# Residue replacements in a minibinder against a homing endonuclease

## Target and site

The target is a homing endonuclease from an unclassified member of the Ounavirinae, and the sequence used may represent a single domain of the protein.

Target sequence: MQSLDILKENLIYNPKTGHFFWKKTLCSTAIAGRRAGHSAAHGYRAIQVCGKKVYEHDAAWLIINGEIPDGFEIDHKNLVKTDNRLCNLRLVSKAQNQHNRSMNKNNTSGIKGVSFCKQTGMYKARVTCKGKCIHVGRYKTIDEAEKAVKLKRNELHGEFSNHG

Starting sequence of the 83-residue minibinder: QSKEDIAAFLYYFFDDFEENYDFPDPAAKNAVKRIRELLKNGHYKAALRVMPENKEALKELFSDYPELLEAFFELFKKLVESQ

Folding the sequences together gives this model.
């Protein structure tokens, strides 16, 4: 509540470009009209506003939607942490993300056998069978990739399963 | 708050679109370019007039945050009053 008021009072967010601008001049590094924010830990961008640090992806969501519900976080769809356009942000459950991460450390999608390729902006689907990695395909959405992985696993298991 | 701050803010915001947004509609790009140039030259009344003349194109640019478009209109009116 107070955080949102501070954000809206001091910043303007452009959802189409993902950029933040100072609404008024506060000091030598916060001049009206100039771009706000800086590089922060782990490749994110952050803004120091009234003595508080806020990540740009959080600020963006708060300004547009009013809140980030407890137990949720803001994720980047294309995995580019500096791309804070609204169309690239999504609300995700922390509990579901923790569960998916414990399933596979290298799996950024949270679905076994599905990973996101930053270079193409697509999801890669792979299935491991007898220690061999089998490429299933590339898909525009995570749901398509998951469906493809499930179908391929069923195909491979059926190949080894006797009809009973 | 100052008129200079308002003018600078409006200029840089429209400049951000022109520099960093792939416009799907050339009409929106032309409107943004026109507004930015008019702001740069202090022609605030003319800049304000571009907005209603290009309402549909500009509404798309603010589609994610439509209350900002209304706030910009009020800021332009303040600049015009200062002339």
């Amino acid at each position: 509540m107070q955080s949102l008021d501070i954000l809206k009072e001091n910043l303007i967010y452009n959802p189409k470009t993902g950029h933040f601008f100072w609404k008024k001049t506060l000091c030598s590094t916060a001049i009206a009209g100039r771009r706000a924010g800086h590089s922060a830990a782990h490749g994110y961008r952050a803004i120091q506003v009234c003595g508080k640090k806020v990540y740009e992806h959080d600020a963006a969501w708060l300004i547009i939607n009013g809140e980030i519900p407890d137990g949720f976080e803001i994720d980047h769809k294309n995995l580019v942490k500096t791309d804070n356009r609204l169309c690239n942000l999504r609300l995700v459950s922390k509990a579901q993300n923790q569960h998916n991460r414990s399933m596979n450390k290298n799996n950024t999608s949270g679905i076994k056998g599905v990973s996101f390729c930053k270079q193409t902006g697509m999801y890669k689907a792979r299935v491991t069978c007898k220690g061999k990695c089998i490429h299933v395909g590339r898909y525009k959405t995570i749901d398509e990739a998951e469906k493809a992985v499930k179908l391929k696993r069923n195909e491979l298991h059926g190949e080894f399963s006797n009809h009973g | 708050q100052s008129k200079e701050d308002i003018a600078a803010f409006l200029y840089y915001f429209f400049d951000d679109f022109e520099e960093n947004y792939d416009f799907p509609d050339p009409a929106a790009k032309n409107a943004v370019k026109r507004i930015r140039e008019l702001l740069k030259n202090g022609h605030y009344k003319a800049a304000l007039r571009v907005m209603p003349e290009n309402k549909e194109a500009l509404k798309e640019l603010f589609s994610d945050y439509p209350e900002l478009l209304e706030a910009f209109f009020e800021l332009f009116k303040k600049l015009v009053e200062s002339q």

The site centres on the target's strands and loops from Ile12 to Gly33, with helical residues Ile64 and Leu86 alongside. It combines nonpolar side chains (Ile12, Phe21), hydrogen-bonding groups (Asn14, Thr17, His19) and a positive charge (Lys16). The starting binder meets it mainly with helix 1, assisted by the loop at positions 63 to 65 and by helix 4.

All structures and effects on binding described here are computational predictions, not measurements. Each round makes replacements in the parent sequence, meaning the best binder up to that point, and is judged against it.

## Round 1: proline 24 to aspartate and tyrosine 65 to aspartate

With proline 24 and tyrosine 65 both changed to aspartate, the modelled interface improves. Both positions lie in binder loops. Position 24 has no persistent contact with the target before or after. Tyr65 rests against target Ile63 and Ile64, whereas the shorter Asp65 retains only Ile64.

The aromatic ring is evidently dispensable in this combination, but the contacts at these positions do not explain the gain, and neither replacement can be credited alone. The double variant becomes the parent sequence.

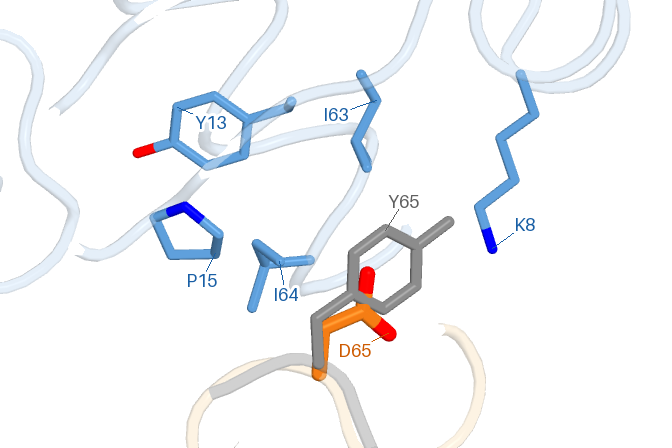
Tyrosine 65 to aspartate near target Pro15, Ile63 and Ile64, with the old side chain in gray, the new one in orange and target residues in blue. In every panel, a dashed line is a polar contact in that particular model; the text follows the consensus of the predictions, so the two can differ.

## Round 2: glutamate 67 to asparagine

Changing glutamate 67 to asparagine leaves the modelled interface essentially unchanged. Neither side chain at this helix 4 position engages the target consistently, which suggests that the negative charge contributes little. The parent sequence keeps Glu67.

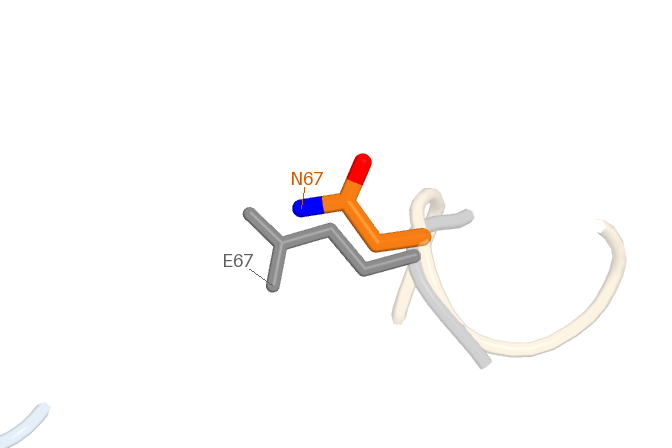
Glutamate 67 to asparagine, with the old binder laid onto the new pose and no target residue close enough to be drawn.

## Round 3: glutamate 67 to leucine

Glutamate 67 to leucine makes no appreciable difference to the modelled interface. Leucine also forms no lasting contact, so its nonpolar surface has nothing on the target to bury against. Acidic, neutral polar and hydrophobic residues all perform similarly here, as expected outside the interface, and Glu67 stays.

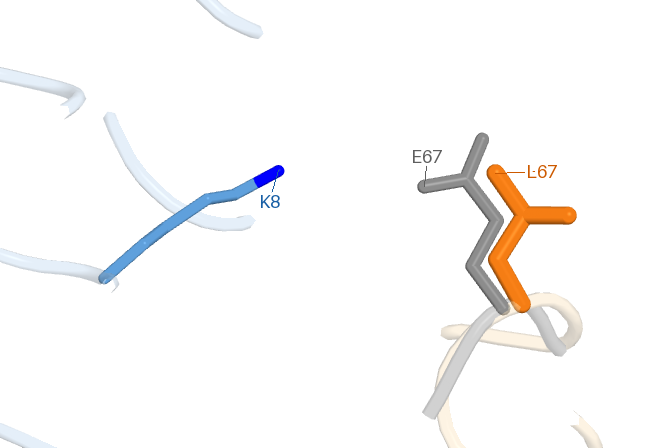
Glutamate 67 to leucine, shown with target Lys8.

## Round 4: tyrosine 21 to lysine and phenylalanine 72 to tyrosine

When tyrosine 21 goes to lysine and phenylalanine 72 to tyrosine, the modelled interface deteriorates sharply. In the parent sequence, binder Tyr21, in the loop after helix 1, lies against target Lys16, and Phe72 of helix 4 touches target Ile12. The variant cannot be placed reliably on the target, so its contacts are unknown.

A lysine could repel Lys16, and a tyrosine hydroxyl could be poorly accommodated beside the nonpolar Ile12. This round cannot separate the two effects, and both replacements are discarded.

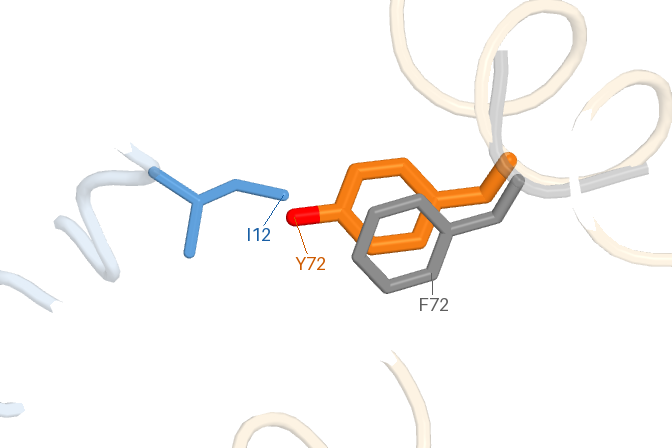
Phenylalanine 72 to tyrosine beside target Ile12, with the variant laid onto the earlier design's pose.

## Round 5: tyrosine 21 to arginine

Tyrosine 21 to arginine, made alone, causes a large deterioration of the modelled interface. Arg21 loses the tyrosine's contact with target Lys16 and finds no stable substitute. Other binder residues change partners: Asn20 gains Lys16 and loses His19, Asp22 forms a salt bridge with target Arg85, and Ala8 leaves target Ala32.

The new salt bridge does not compensate. Both basic residues tried at position 21 occur in much poorer variants, consistent with Lys16 preferring a neutral ring along its side chain to another positive charge. Tyr21 is retained.

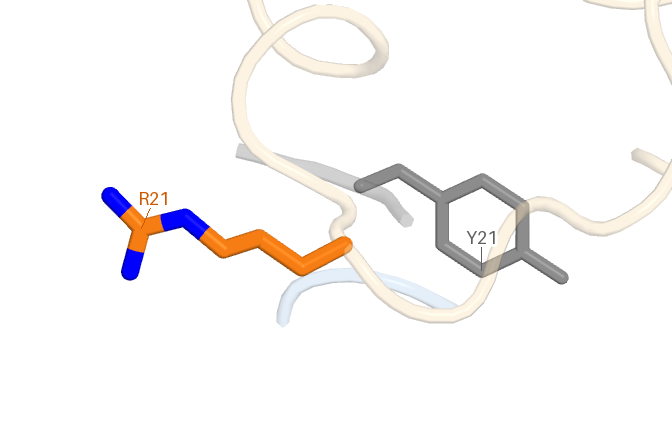
Tyrosine 21 to arginine, with the old binder laid onto the new pose and no target residue near enough to be drawn.

## Round 6: aspartate 5 to valine and phenylalanine 9 to glutamate

Aspartate 5 to valine, combined with phenylalanine 9 to glutamate, makes the modelled interface deteriorate severely. Both lie early in helix 1. In the parent sequence, Asp5 touches target Lys24 and Ala32 and hydrogen-bonds to Thr25, including its backbone, while Phe9 lies against target Ile12 and Lys23.

No dependable binding arrangement emerges for the variant. Valine cannot make side-chain hydrogen bonds, and glutamate brings a charge to where a ring covered Ile12. Either could be responsible, and neither is kept.

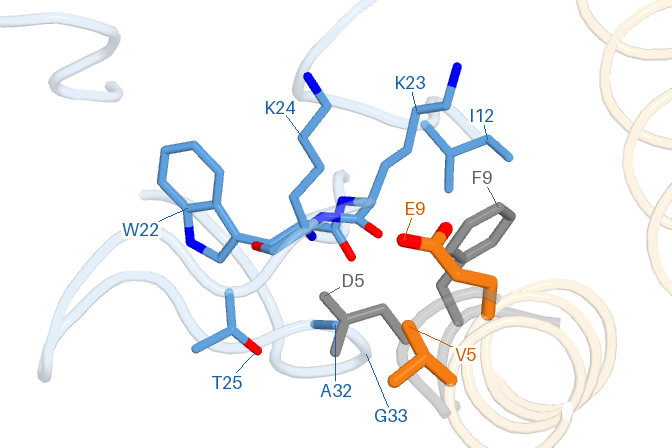
Aspartate 5 to valine and phenylalanine 9 to glutamate, with the variant laid onto the earlier design's pose near target Ile12, Lys23, Lys24, Thr25 and Ala32.

## Round 7: aspartate 65 to asparagine

The modelled interface holds roughly level when aspartate 65 is changed to asparagine. The two side chains are similar in size, and both touch target Ile64 from the binder loop. The negative charge introduced here in round 1 therefore appears unnecessary. With no clear gain, Asp65 remains in the parent sequence.

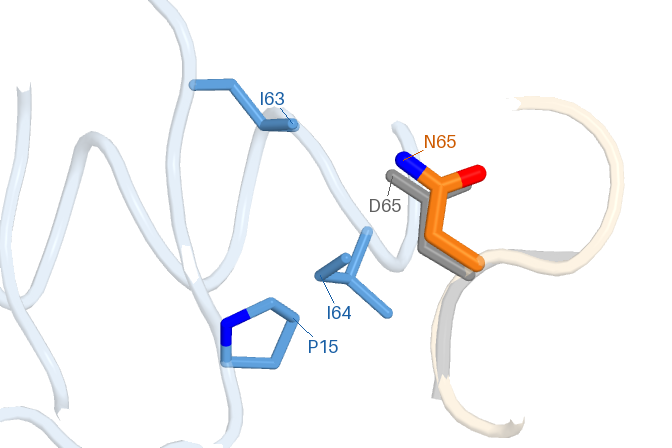
Aspartate 65 to asparagine beside target Pro15, Ile63 and Ile64.

## Round 8: leucine 61 to aspartate

Leucine 61 to aspartate leads to a steep deterioration of the modelled interface. This helix 3 position only grazes target Lys16 with either residue, and no salt bridge appears despite the opposite charges.

Direct contacts do not account for the result. Leu61 may instead help hold the binder's own structure together, a role for which a short, charged side chain is poorly suited. The replacement is dropped.

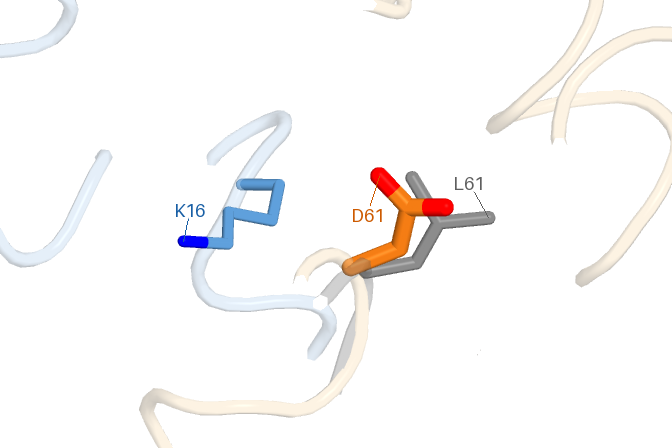
Leucine 61 to aspartate near target Lys16, with the old binder laid onto the new pose.

## Round 9: tyrosine 12 to glutamine and asparagine 20 to leucine

On changing tyrosine 12 to glutamine and asparagine 20 to leucine, the modelled interface deteriorates markedly. Both helix 1 positions keep their target partners: Gly33 for position 12, and Thr17 and His19 for position 20. Elsewhere, binder Phe9 loses its contact with target Lys23.

So small a change in contacts explains little. Leucine may suit the polar Thr17 and His19 less well than asparagine, or glutamine may cover Gly33 less well than a ring. The cause is unresolved, and the parent sequence stands.

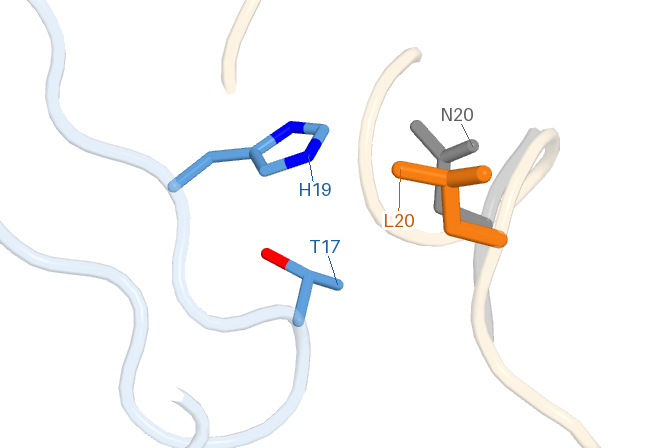
Asparagine 20 to leucine beside target Thr17 and His19.

## Round 10: aspartate 5 to proline and glutamate 60 to leucine

The modelled interface deteriorates greatly with aspartate 5 to proline and glutamate 60 to leucine. Pro5 keeps none of the aspartate's interactions with target Lys24, Thr25 and Ala32. Position 60, in helix 3, is marginal to target Lys16 both before and after.

Other binder contacts are rearranged. Ala8 loses Ala32, Phe9 trades Lys23 for Gly33, Phe13 gains target Phe21, and Ser63 loses its hydrogen bond to Lys16. Proline cannot reproduce the aspartate's hydrogen bonds and may disturb helix 1, but removing a negative charge near Lys16 could also contribute. Neither replacement is carried forward.

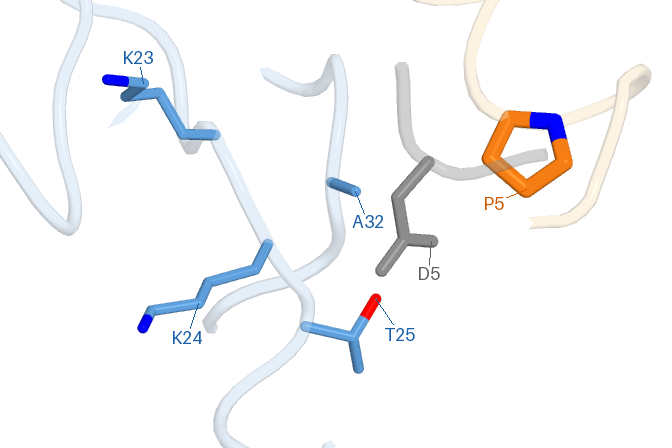
Aspartate 5 to proline near target Lys23, Lys24, Thr25 and Ala32.

## Round 11: tyrosine 12 to valine

With tyrosine 12 changed to valine, the modelled interface improves. Val12 preserves the contact with target Gly33 and adds one with target Phe21.

Glycine has no side chain, so a neighbouring helix can approach it closely. A compact, branched residue plausibly lets helix 1 settle there while offering a nonpolar surface to the Phe21 ring, which neither tyrosine nor glutamine engages from this position. This variant becomes the parent sequence.

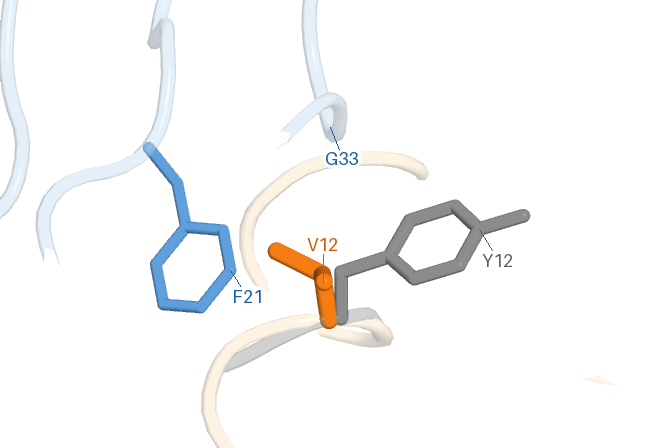
Tyrosine 12 to valine beside target Phe21 and Gly33.

## Round 12: leucine 61 to tryptophan

A pronounced deterioration of the modelled interface follows leucine 61 to tryptophan. Despite its bulk, Trp61 remains at the fringe of target Lys16, as leucine does. Binder Phe9 picks up a contact with target Ile12, which does not explain the loss.

Both a small charged residue and a large aromatic one fare badly here. This suggests that the binder needs leucine's size as well as its hydrophobicity, perhaps to position the nearby loop that meets Lys16. Leu61 is kept.

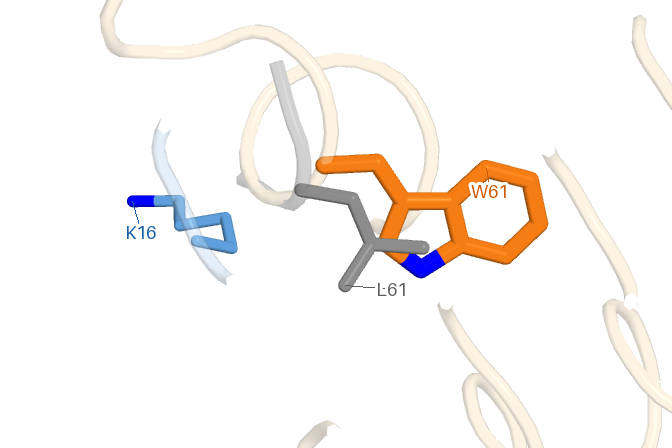
Leucine 61 to tryptophan near target Lys16.

## Round 13: valine 12 to leucine

Valine 12 to leucine makes the modelled interface deteriorate substantially. Leu12 still touches target Gly33, but contacts Arg34 in place of Phe21. At the binder's N-terminal end, Gln1 loses its hydrogen bond to the Lys23 backbone, and Asp5 loses both its contact with Lys24 and its bond to the Thr25 backbone. New contacts from binder Phe9 to Ile12 and from Phe13 to Phe21 do not offset this.

Leucine is only one carbon larger than valine, but its longer reach may shift helix 1 enough to loosen those bonds. Hydrophobicity alone is apparently insufficient, and Val12 stays.

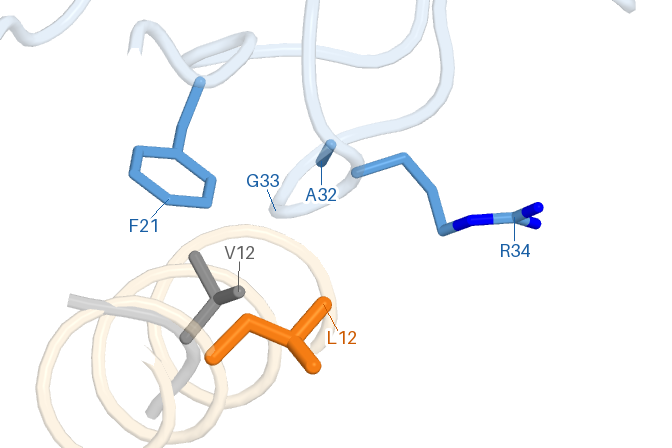
Valine 12 to leucine among target Phe21, Ala32, Gly33 and Arg34.

## Round 14: aspartate 5 to histidine and aspartate 16 to tyrosine

After aspartate 5 is changed to histidine and aspartate 16 to tyrosine, the modelled interface deteriorates drastically. In the parent sequence, Asp5 ties the start of helix 1 to target Thr25. Further along that helix, Asp16 hydrogen-bonds to target Asn14, Thr17 and His19 and also touches Phe21.

The variant has no trustworthy placement on the target. A compact carboxylate can accept hydrogen bonds from several directions, which these bulkier rings are unlikely to match. The loss cannot be divided between the positions, and both aspartates are retained.

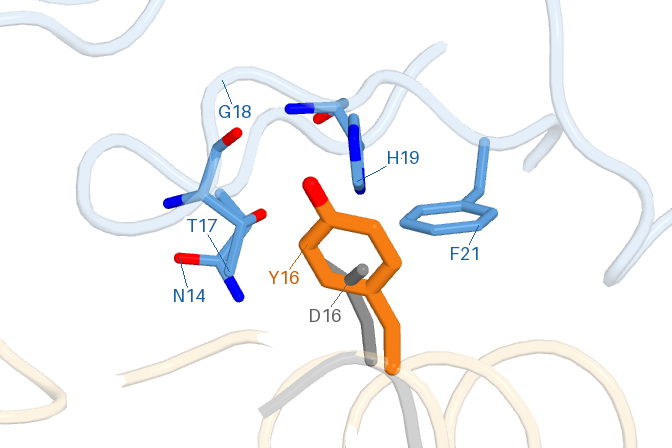
Aspartate 16 to tyrosine near target Asn14, Thr17, His19 and Phe21, with the variant laid onto the earlier design's pose.

## Round 15: phenylalanine 72 to leucine

The modelled interface deteriorates with phenylalanine 72 to leucine. Leu72 does not maintain the contact that the ring makes from helix 4 to target Ile12. Binder Phe9 gains Ile12 and Phe21 but loses Lys23, while Asp5 separates from target Lys24 and Ala8 from Ala32.

Leucine is probably too short to fill the space beside Ile12, and helix 1 may adjust in response. Phe72 is retained.

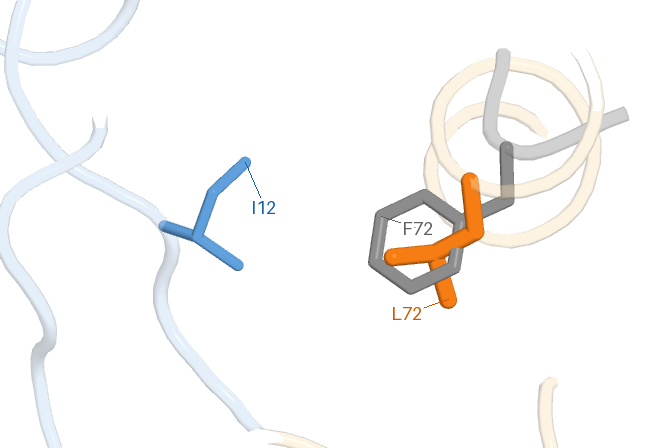
Phenylalanine 72 to leucine beside target Ile12.

## Final design

The best design is that of round 11, which carries tyrosine 12 to valine, proline 24 to aspartate and tyrosine 65 to aspartate. Its modelled interface is greatly improved over the start and is predicted with confidence.

Final sequence: QSKEDIAAFLYVFFDDFEENYDFDDPAAKNAVKRIRELLKNGHYKAALRVMPENKEALKELFSDDPELLEAFFELFKKLVESQ

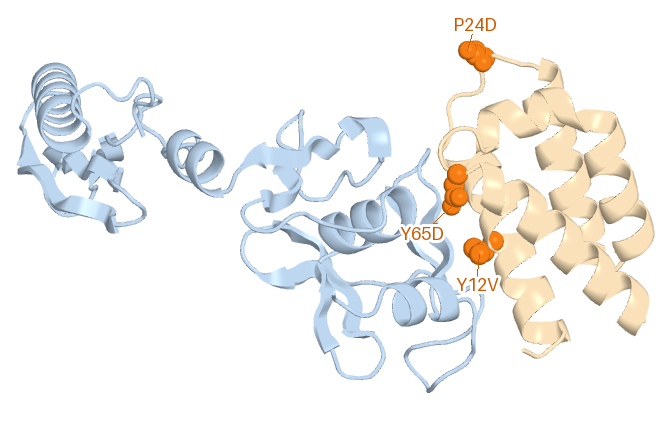
The whole final complex, with the target in pale blue, the binder in pale orange and the side chains that differ from the start as orange spheres.

## What this target wants from a binder

The predictions favor a first helix held by short hydrogen-bonding side chains with nonpolar residues between them. Binder Asp5 and Gln1 engage the target's Lys23 to Thr25 loop, and Asp16 engages Asn14, Thr17 and His19, with Asn20 alongside. Every variant lacking Asp5, Asp16 or Asn20 is much poorer, although each also carries a second replacement. Position 12 favors a small, branched valine against target Phe21 and Gly33, while binder Phe9 lies against Lys23.

Target Ile12 is covered by binder Phe13, Leu68 and Phe72, with phenylalanine preferred to leucine at position 72. Target Lys16 is met by the rings of Phe17 and Tyr21, a hydrogen bond from Ser63 and a salt bridge from Asp64. Of these residues only Tyr21 and Phe72 are varied, so the others' roles rest on their modelled contacts. Position 65 accepts aspartate or asparagine, and position 67 tolerates varied chemistry.

The predictions disfavor a positive charge at binder position 21, a longer side chain than valine at position 12, and aspartate or tryptophan in place of Leu61, which matters even though it scarcely reaches the target.